User: How does an antibody grip a surface where acids, bases and aromatic rings sit side by side? The target is a DUF771 domain-containing protein from Carnobacteriaceae.

Target: MQTLDIQVQVPEDHVLIKRTELDELKNNDLTGKVWEMKDLSQATRRSADWLKEYILYPYRSDLEAFVKYPRGKGDRWKFGAKQMSRWLEDHLEEVM

Starting Fv: VH: QVQLQQSGSEMARPGASVKLPCKASGDDFDSYGTHWVKQRHGHGPEWIGNIWINDENTNYAEKFKNKVTLTVDRSSRTVYMHLSRLTSEDSAVYYCTRFEGKLNQHYWGQGTSLTVSS VL: DILMTQTPLSLPVSLGDQASISCRSSQNFKSKLLLIGFEWYLQRPGQSPKLLIYKVSNRASGVPDRFSGSGSGTDFTLKISRVEAEDLGIYYCFQSVGKPPTFGGGTKLEIK

A model of the two together, with the target as the first chain:
């Protein structure tokens, strides 16, 4: 293996970051992500039943635009992750 | 307003099964979980379990898992609690309840008195 | 299961007395968010339990201001500043923080 010593300039509209830091930023971007109940429970640190009792069913008219409510046995919850996070932030005092 | 209708009294023999109804009135039947509570005479209430109407998801307290099954009939707007292998220990008042989270309101049925005797 | 221990089991009073009922949980409700699941109920003879206090200290709709709740951690208290006849019955504390939800064993408020 040969070693090459070079200087590389970073363009002014770019930055150098570690691959791991870039992956973390991408994982924290909720745009287009779909959560299931376990994701919502982890994000809120609340049980599924608590979320159903205090959030999901009481505020159904607000949430139906971006939450899929189960329609029968075996059907699963789906959440627009970005929209759900935003809604929770905007209503934190009201639901607490 | 939500009202929960229960039968007033039920009688059964040991070893039999019984099916206790809880009928909900109101426009939002699908928007609530229904909980069940057992209260023996002279004792405090005990939570049995719940069922969510839309997906029929159920949770049970460990002591009731082999005794109780919760089901829903959407067409009649009724939740049923099935009790199996009845003994005298199952004699109690059974309440169905619902919680309205926006108002922090609990709605209780009037209770069904179950008597298990020979 | 979280055990909810109430004291006293029986509380004889005269009308107009102050009353105090204690509830101790077997687990510490360490966070403010866990306290959302702590409630007090009154069950009058022949009736279903009725919510008095939710979230430790908030009075339910229609509950008079002579009722107050307090507490944190493992220790919770319900106080009645001036007992009236309609206050007689059995009081239960309740938690829905852990699984399963559990009630206390009850405190009977009765006339001396």
């Amino acid at each position: 293996m040969q070693t090459l010593d070079i200087q590389v300039q970073v363009p002014e509209d770019h930055v150098l970051i570690k691959r791991t830091e870039l992956d973390e930023l991408k994982n924290n971007d909720l745009t287009g992500k779909v959560w299931e109940m376990k994701d919502l429970s982890q994000a809120t640190r609340r049980s599924a039943d608590w979320l159903k009792e205090y959030i999901l069913y009481p505020y159904r008219s607000d949430l139906e635009a971006f939450v899929k409510y189960p329609r029968g046995k075996g059907d699963r919850w789906k959440f627009g992750a970005k929209q759900m996070s935003r809604w929770l932030e905007d209503h934190l005092e009201e639901v607490m | 307003q939500v009202q929960l209708q229960q039968s007033g009294s039920e009688m059964a023999r040991p070893g039999a099964s019984v099916k206790l109804p809880c009928k909900a009135s109101g426009d939002d039947f699908d928007s609530y979980g229904t909980h069940w509570v057992k209260q023996r005479h002279g004792h405090g209430p005990e939570w049995i379990g719940n069922i969510w109407i839309n997906d029929e998801n159920t949770n049970y307290a460990e002591k009731f898992k082999n005794k109780v099954t919760l089901t829903v009939d959407r067409s009649s707007r009724t939740v049923y609690m099935h009790l199996s292998r009845l003994t005298s220990e199952d004699s109690a008042v059974y309440y169905c309840t619902r919680f309205e989270g926006k108002l922090n309101q609990h709605y209780w049925g009037q209770g069904t008195s179950l008597t298990v005797s020979s | 299961d979280i055990l909810m221990t109430q004291t006293p089991l029986s509380l004889p009073v005269s009308l107009g007395d102050q009353a105090s009922i204690s509830c101790r949980s077997s687990q510490n409700f360490k966070s403010k968010l866990l306290l959302i699941g702590f409630e007090w109920y009154l069950q009058r003879p022949g009736q279903s339990p009725k919510l008095l206090i939710y979230k430790v200290s908030n009075r339910a709709s229609g509950v008079p201001d002579r009722f107050s709740g307090s507490g944190s951690g493992t220790d919770f208290t319900l106080k009645i500043s001036r007992v009236e006849a309609e206050d007689l019955g059995i009081y239960y504390c309740f938690q829905s923080v852990g699984k399963p939800p559990t009630f206390g064993g009850g405190t009977k408020l009765e006339i001396k």

Reply: It has to cover the rings while finding partners for the charges. The site runs from helical Asp49, Lys52, Glu53 and Tyr54 into loops bearing Tyr57, Pro58 and Pro70. All structures and outcomes here are computed predictions, not laboratory measurements. Numbering is sequential along each chain; antibody residues carry VH or VL, and the rest are the target's.

User: What does VH N54Y+D55L with VL L33I do?

Reply: VH Asn54 makes a backbone hydrogen bond with Gly72, VH Asp55 rests on Pro70, and VL Leu33 contacts Arg46 and Met96. The mutant is predicted to be strongly deleterious. No reliable complex emerges, so the cause is unclear, and the starting design remains the template.

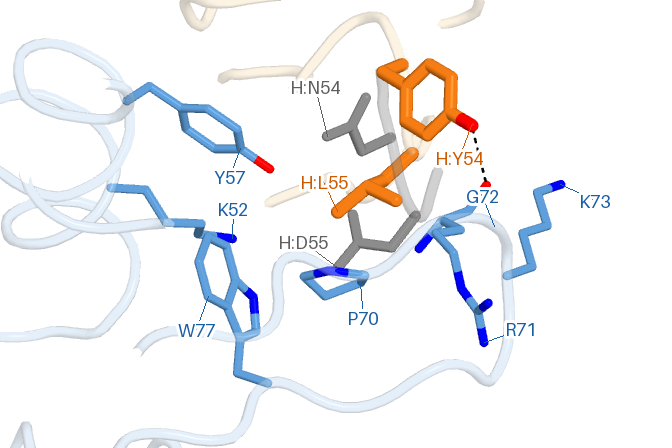
VH N54Y+D55L near Pro70 and Gly72, with old side chains gray, new ones orange and target residues blue. These views use one predicted model apiece and draw its polar contacts as dashes; a bond that most other predictions lack is treated as absent in the text.

User: And VH S31N+N57T+G101A?

Reply: VH Ser31 grazes Tyr57 and Arg60, VH Asn57 hydrogen-bonds to Lys52, and VH Gly101 skims Glu53 and Pro58. Together they are predicted to be beneficial, making this the template. VH Asn31 lies against Tyr57 and bonds to Arg60, and VH Ala101 meets Tyr54. These gains plausibly outweigh the looser contact of VH Thr57 with Lys52.

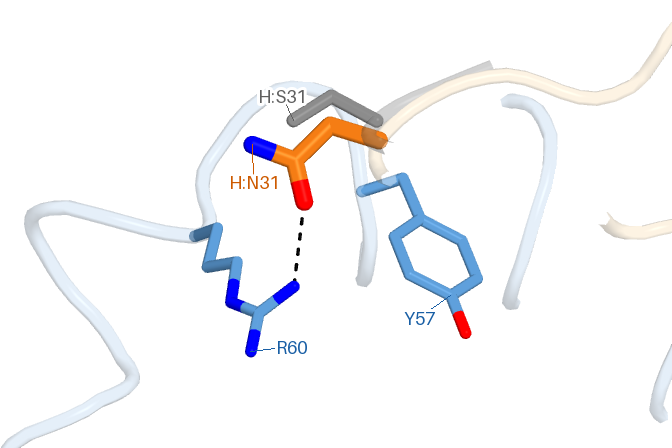
VH S31N beside Tyr57 and Arg60.

User: What about VH K102T with VL L33Y?

Reply: VH Lys102 lies against Pro58 and Tyr59, and VL Leu33 against Arg46. The pair is predicted to be deleterious. The threonine holds no lasting contact, perhaps being too short, while the tyrosine sits on Leu92 and Met96 instead of Arg46.

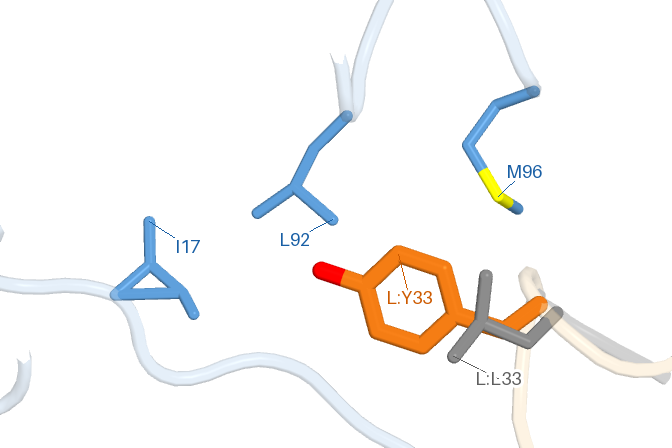
VL L33Y with Leu92 and Met96.

User: How does VH W52Y+A101Y with VL K32Y fare?

Reply: VH Trp52 bonds to Asp49 and covers Lys52, Glu53 and Tyr57. VH Ala101 touches Tyr54, and VL Lys32 has no stable partner. This mutant is predicted to be neutral, so the template stands. VH Tyr52 bonds to Glu53 and still covers Lys52 and Tyr57, VH Tyr101 meets Glu53 and Tyr54, and VL Tyr32 stays free. New salt bridges to Asp49 and Asp62 may offset lost hydrogen bonds to Asp49 and Arg60.

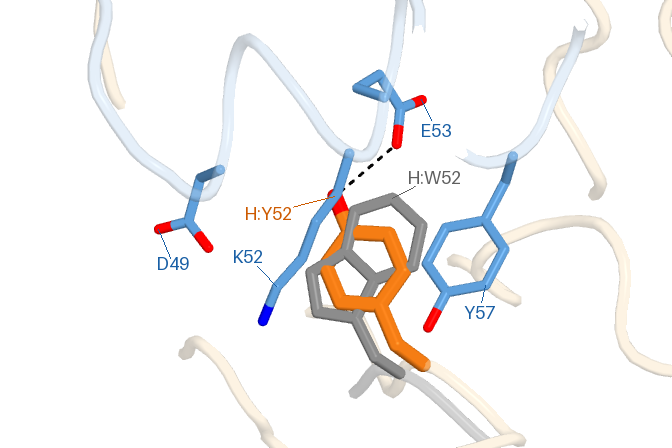
VH W52Y among Asp49, Lys52, Glu53 and Tyr57.

User: Suppose VH W52Y+F99I comes with VL V97L.

Reply: Besides the tryptophan's contacts, this involves VH Phe99, which covers Glu53 and Tyr54; VL Val97 makes no regular contact. The combination is predicted to be strongly deleterious, with no dependable binding geometry. Since VH W52Y was tolerated in other company, losing the phenylalanine ring is a reasonable suspect.

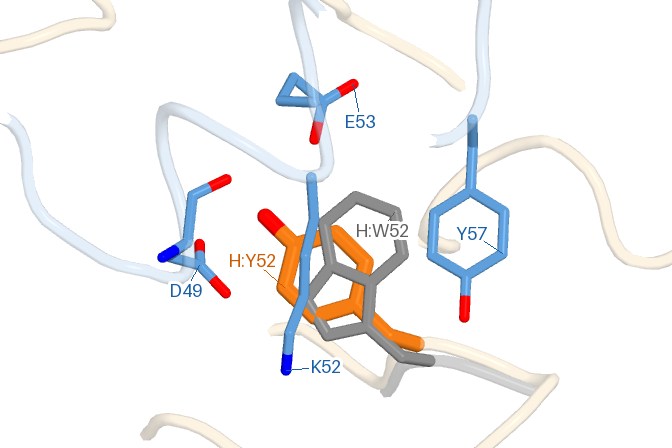
VH W52Y shown against Asp49, Lys52, Glu53 and Tyr57.

User: And VH K102P with VL K32G?

Reply: The VH lysine spans Pro58 and Tyr59, while the VL lysine has no fixed partner. The change is predicted to be severely deleterious. The proline keeps only Pro58, and the glycine brushes Met96. Shorter reach may matter, but both mutations could also alter loop shape.

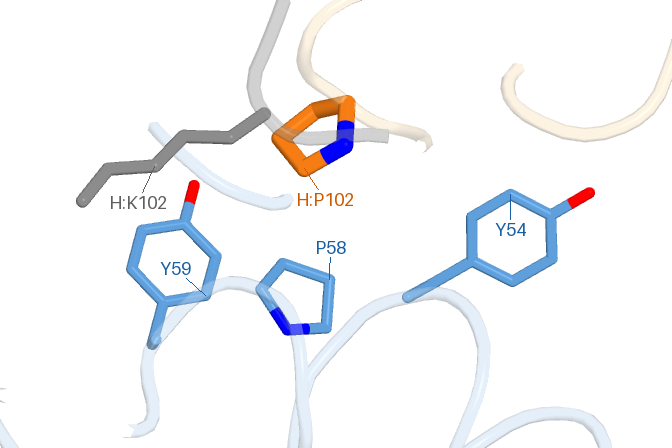
VH K102P near Pro58 and Tyr59.

User: What happens with VL I36N+K99L?

Reply: VL Ile36 leans on Tyr54, and VL Lys99 makes no persistent contact. These mutations are predicted to be beneficial and join the template. The asparagine only grazes Met96 and the leucine stays free, so the contacts do not explain the gain.

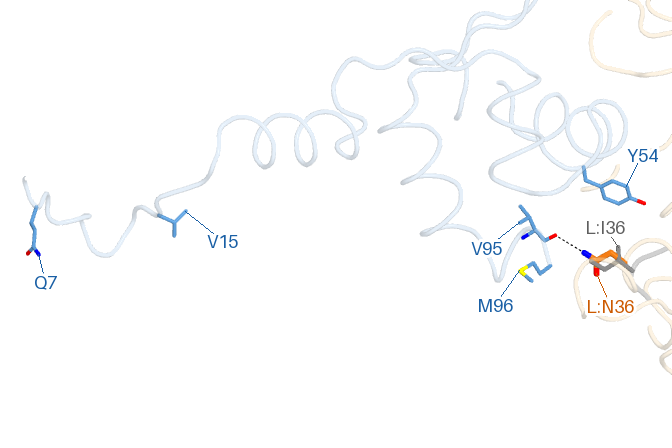
VL I36N with Tyr54 and Met96.

User: How about VH A101D with VL L33K?

Reply: VH Ala101 touches Tyr54, and VL Leu33 now nestles against Arg46, Trp50 and Met96. The pair is predicted to be strongly deleterious. No trustworthy complex forms in the model. Both mutations put charge into nonpolar contacts, and the lysine may also be repelled by Arg46.

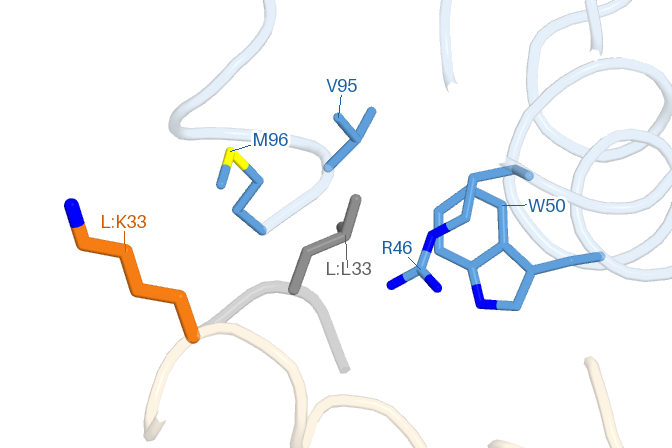
VL L33K near Arg46, Trp50 and Met96.

User: And VH F99Y with VL L33F?

Reply: VH Phe99 covers Glu53 and Tyr54, and VL Leu33 has those same three partners. This mutant is predicted to be deleterious. The tyrosine keeps both contacts, but the new phenylalanine loses Trp50. A flat ring may fit there less well than leucine, though the added hydroxyl could also carry a cost.

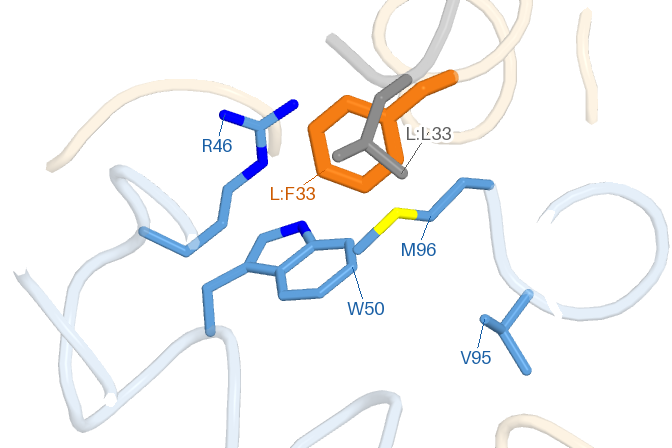
VL L33F among Arg46, Trp50 and Met96.

User: What does VH N31S+K102G do?

Reply: VH Asn31 bonds to Arg60, and VH Lys102 rests on Pro58 and Tyr59. Shortening both is predicted to be highly deleterious. The model finds no convincing arrangement, possibly because two neighboring holds on the target go at once.

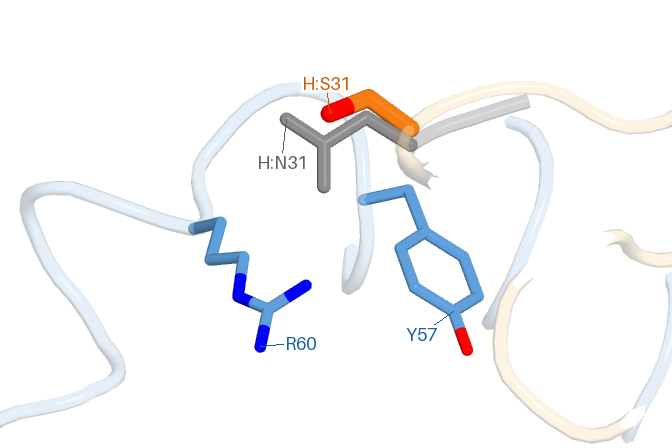
VH N31S near Tyr57 and Arg60.

User: What about VL N36L+S96D?

Reply: VL Asn36 brushes Met96, and VL Ser96 bonds to Tyr54. The mutations are predicted to be deleterious. The leucine reaches Trp50 and the aspartate keeps the Tyr54 bond, but VL Leu33 leaves Met96 and VH Asn54 loses a bond to Tyr57. Placing an acid near this partly acidic helix may also be costly.

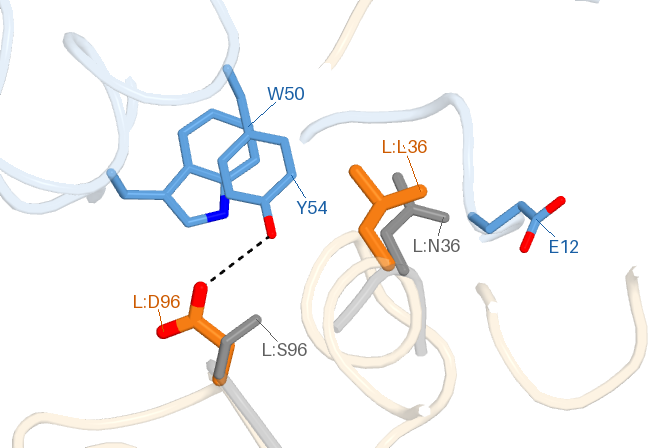
VL N36L+S96D with Trp50 and Tyr54.

User: And VH D55Q+N59K?

Reply: VH Asp55 sits on Pro70, and VH Asn59 bonds to Asp49. This pair is predicted to be strongly deleterious. Yet the glutamine keeps Pro70 and adds bonds to Trp77 and the Asp75 backbone, while the lysine forms a salt bridge with Asp49. Meanwhile VH Trp52 loses its Asp49 bond and VH Asn54 its packing on Tyr57, suggesting that the new contacts disturb more valuable ones.

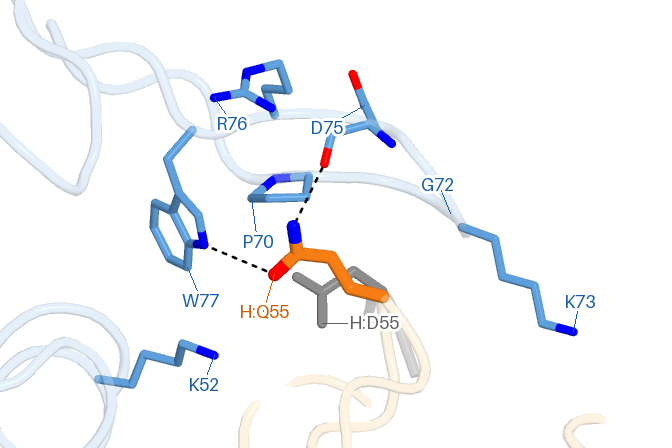
VH D55Q near Pro70, Asp75 and Trp77.

User: How does VH N31Y+W52L fare?

Reply: VH Asn31 bonds to Arg60, while VH Trp52 bonds to Asp49 and spreads over it, Lys52, Glu53 and Tyr57. The mutant is predicted to be severely deleterious, without a credible docked structure. Leucine offers neither a broad ring nor a hydrogen-bond donor, a likely handicap, although the tyrosine may share the blame.

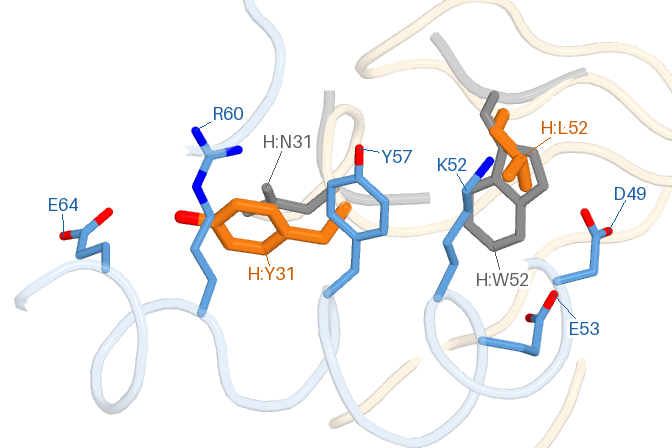
VH N31Y+W52L with Asp49, Glu53, Tyr57 and Arg60.

User: And VH W52E+D55L+T57E?

Reply: VH Trp52 has those same partners, VH Asp55 touches Pro70, and VH Thr57 now bonds to Lys52. The set is predicted to be strongly deleterious. The antibody shifts, and VH Glu52 pairs with Lys52 but lies close to Asp49. VH Leu55 keeps Pro70, while VH Glu57 finds no lasting partner. Charge repulsion and the missing ring probably contribute.

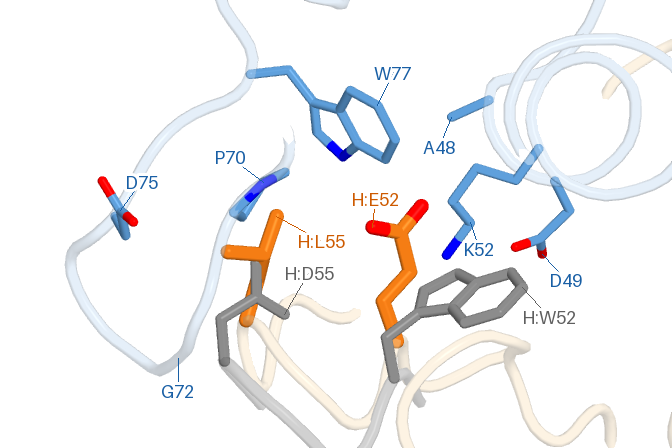
VH W52E+D55L near Asp49, Lys52 and Pro70.

User: What about VH N54A with VL G37S?

Reply: VH Asn54 packs against and bonds to Tyr57, and also bonds to the backbones of Pro70 and Gly72. VL Gly37 skims Tyr54. The pair is predicted to be beneficial and is carried forward. The alanine retains only the backbone bond to Gly72, the serine grazes Trp50, and VL Asn36 gains a bond to the Met96 backbone. That bond may help, and the VH Asn54 side chain appears dispensable.

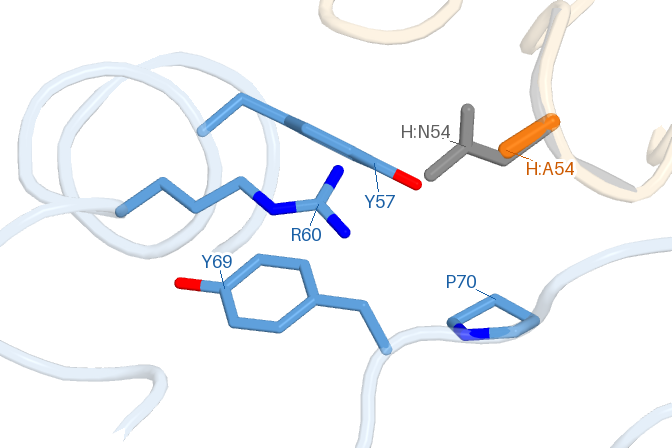
VH N54A near Tyr57 and Pro70.

User: Which design comes out best?

Reply: The one combining VH S31N+N54A+N57T+G101A with VL I36N+G37S+K99L, which is predicted to be far better than the start.

Best Fv: VH: QVQLQQSGSEMARPGASVKLPCKASGDDFDNYGTHWVKQRHGHGPEWIGNIWIADETTNYAEKFKNKVTLTVDRSSRTVYMHLSRLTSEDSAVYYCTRFEAKLNQHYWGQGTSLTVSS VL: DILMTQTPLSLPVSLGDQASISCRSSQNFKSKLLLNSFEWYLQRPGQSPKLLIYKVSNRASGVPDRFSGSGSGTDFTLKISRVEAEDLGIYYCFQSVGLPPTFGGGTKLEIK

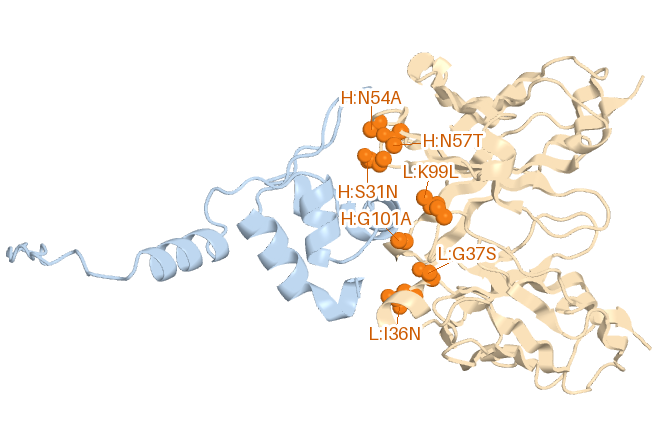
The final complex, with the target pale blue, the antibody pale orange and mutated side chains as orange spheres.

User: What does this target want from a binder?

Reply: The predictions favor aromatic cover over the helix, from VH Trp52 and Phe99, surrounded by hydrogen-bonding side chains: VH Asn50 and Asn59 for Asp49, VH His35 for Glu53, and VH Asn31 for Arg60. They also favor the long VH Lys102 across Pro58 and Tyr59, alanine at VH 101 against Tyr54, and a backbone bond from VH 54 to Gly72, for which alanine suffices. Near Met96, they favor VL Leu33 for packing and VL Asn36 for a backbone bond.

They disfavor nonaromatic residues at VH 52 and 99, shorter ones at VH 102, rings at VL 33, and new charges in nonpolar contacts or beside like charges. Because the mutations come in groups, each of these preferences is an inference.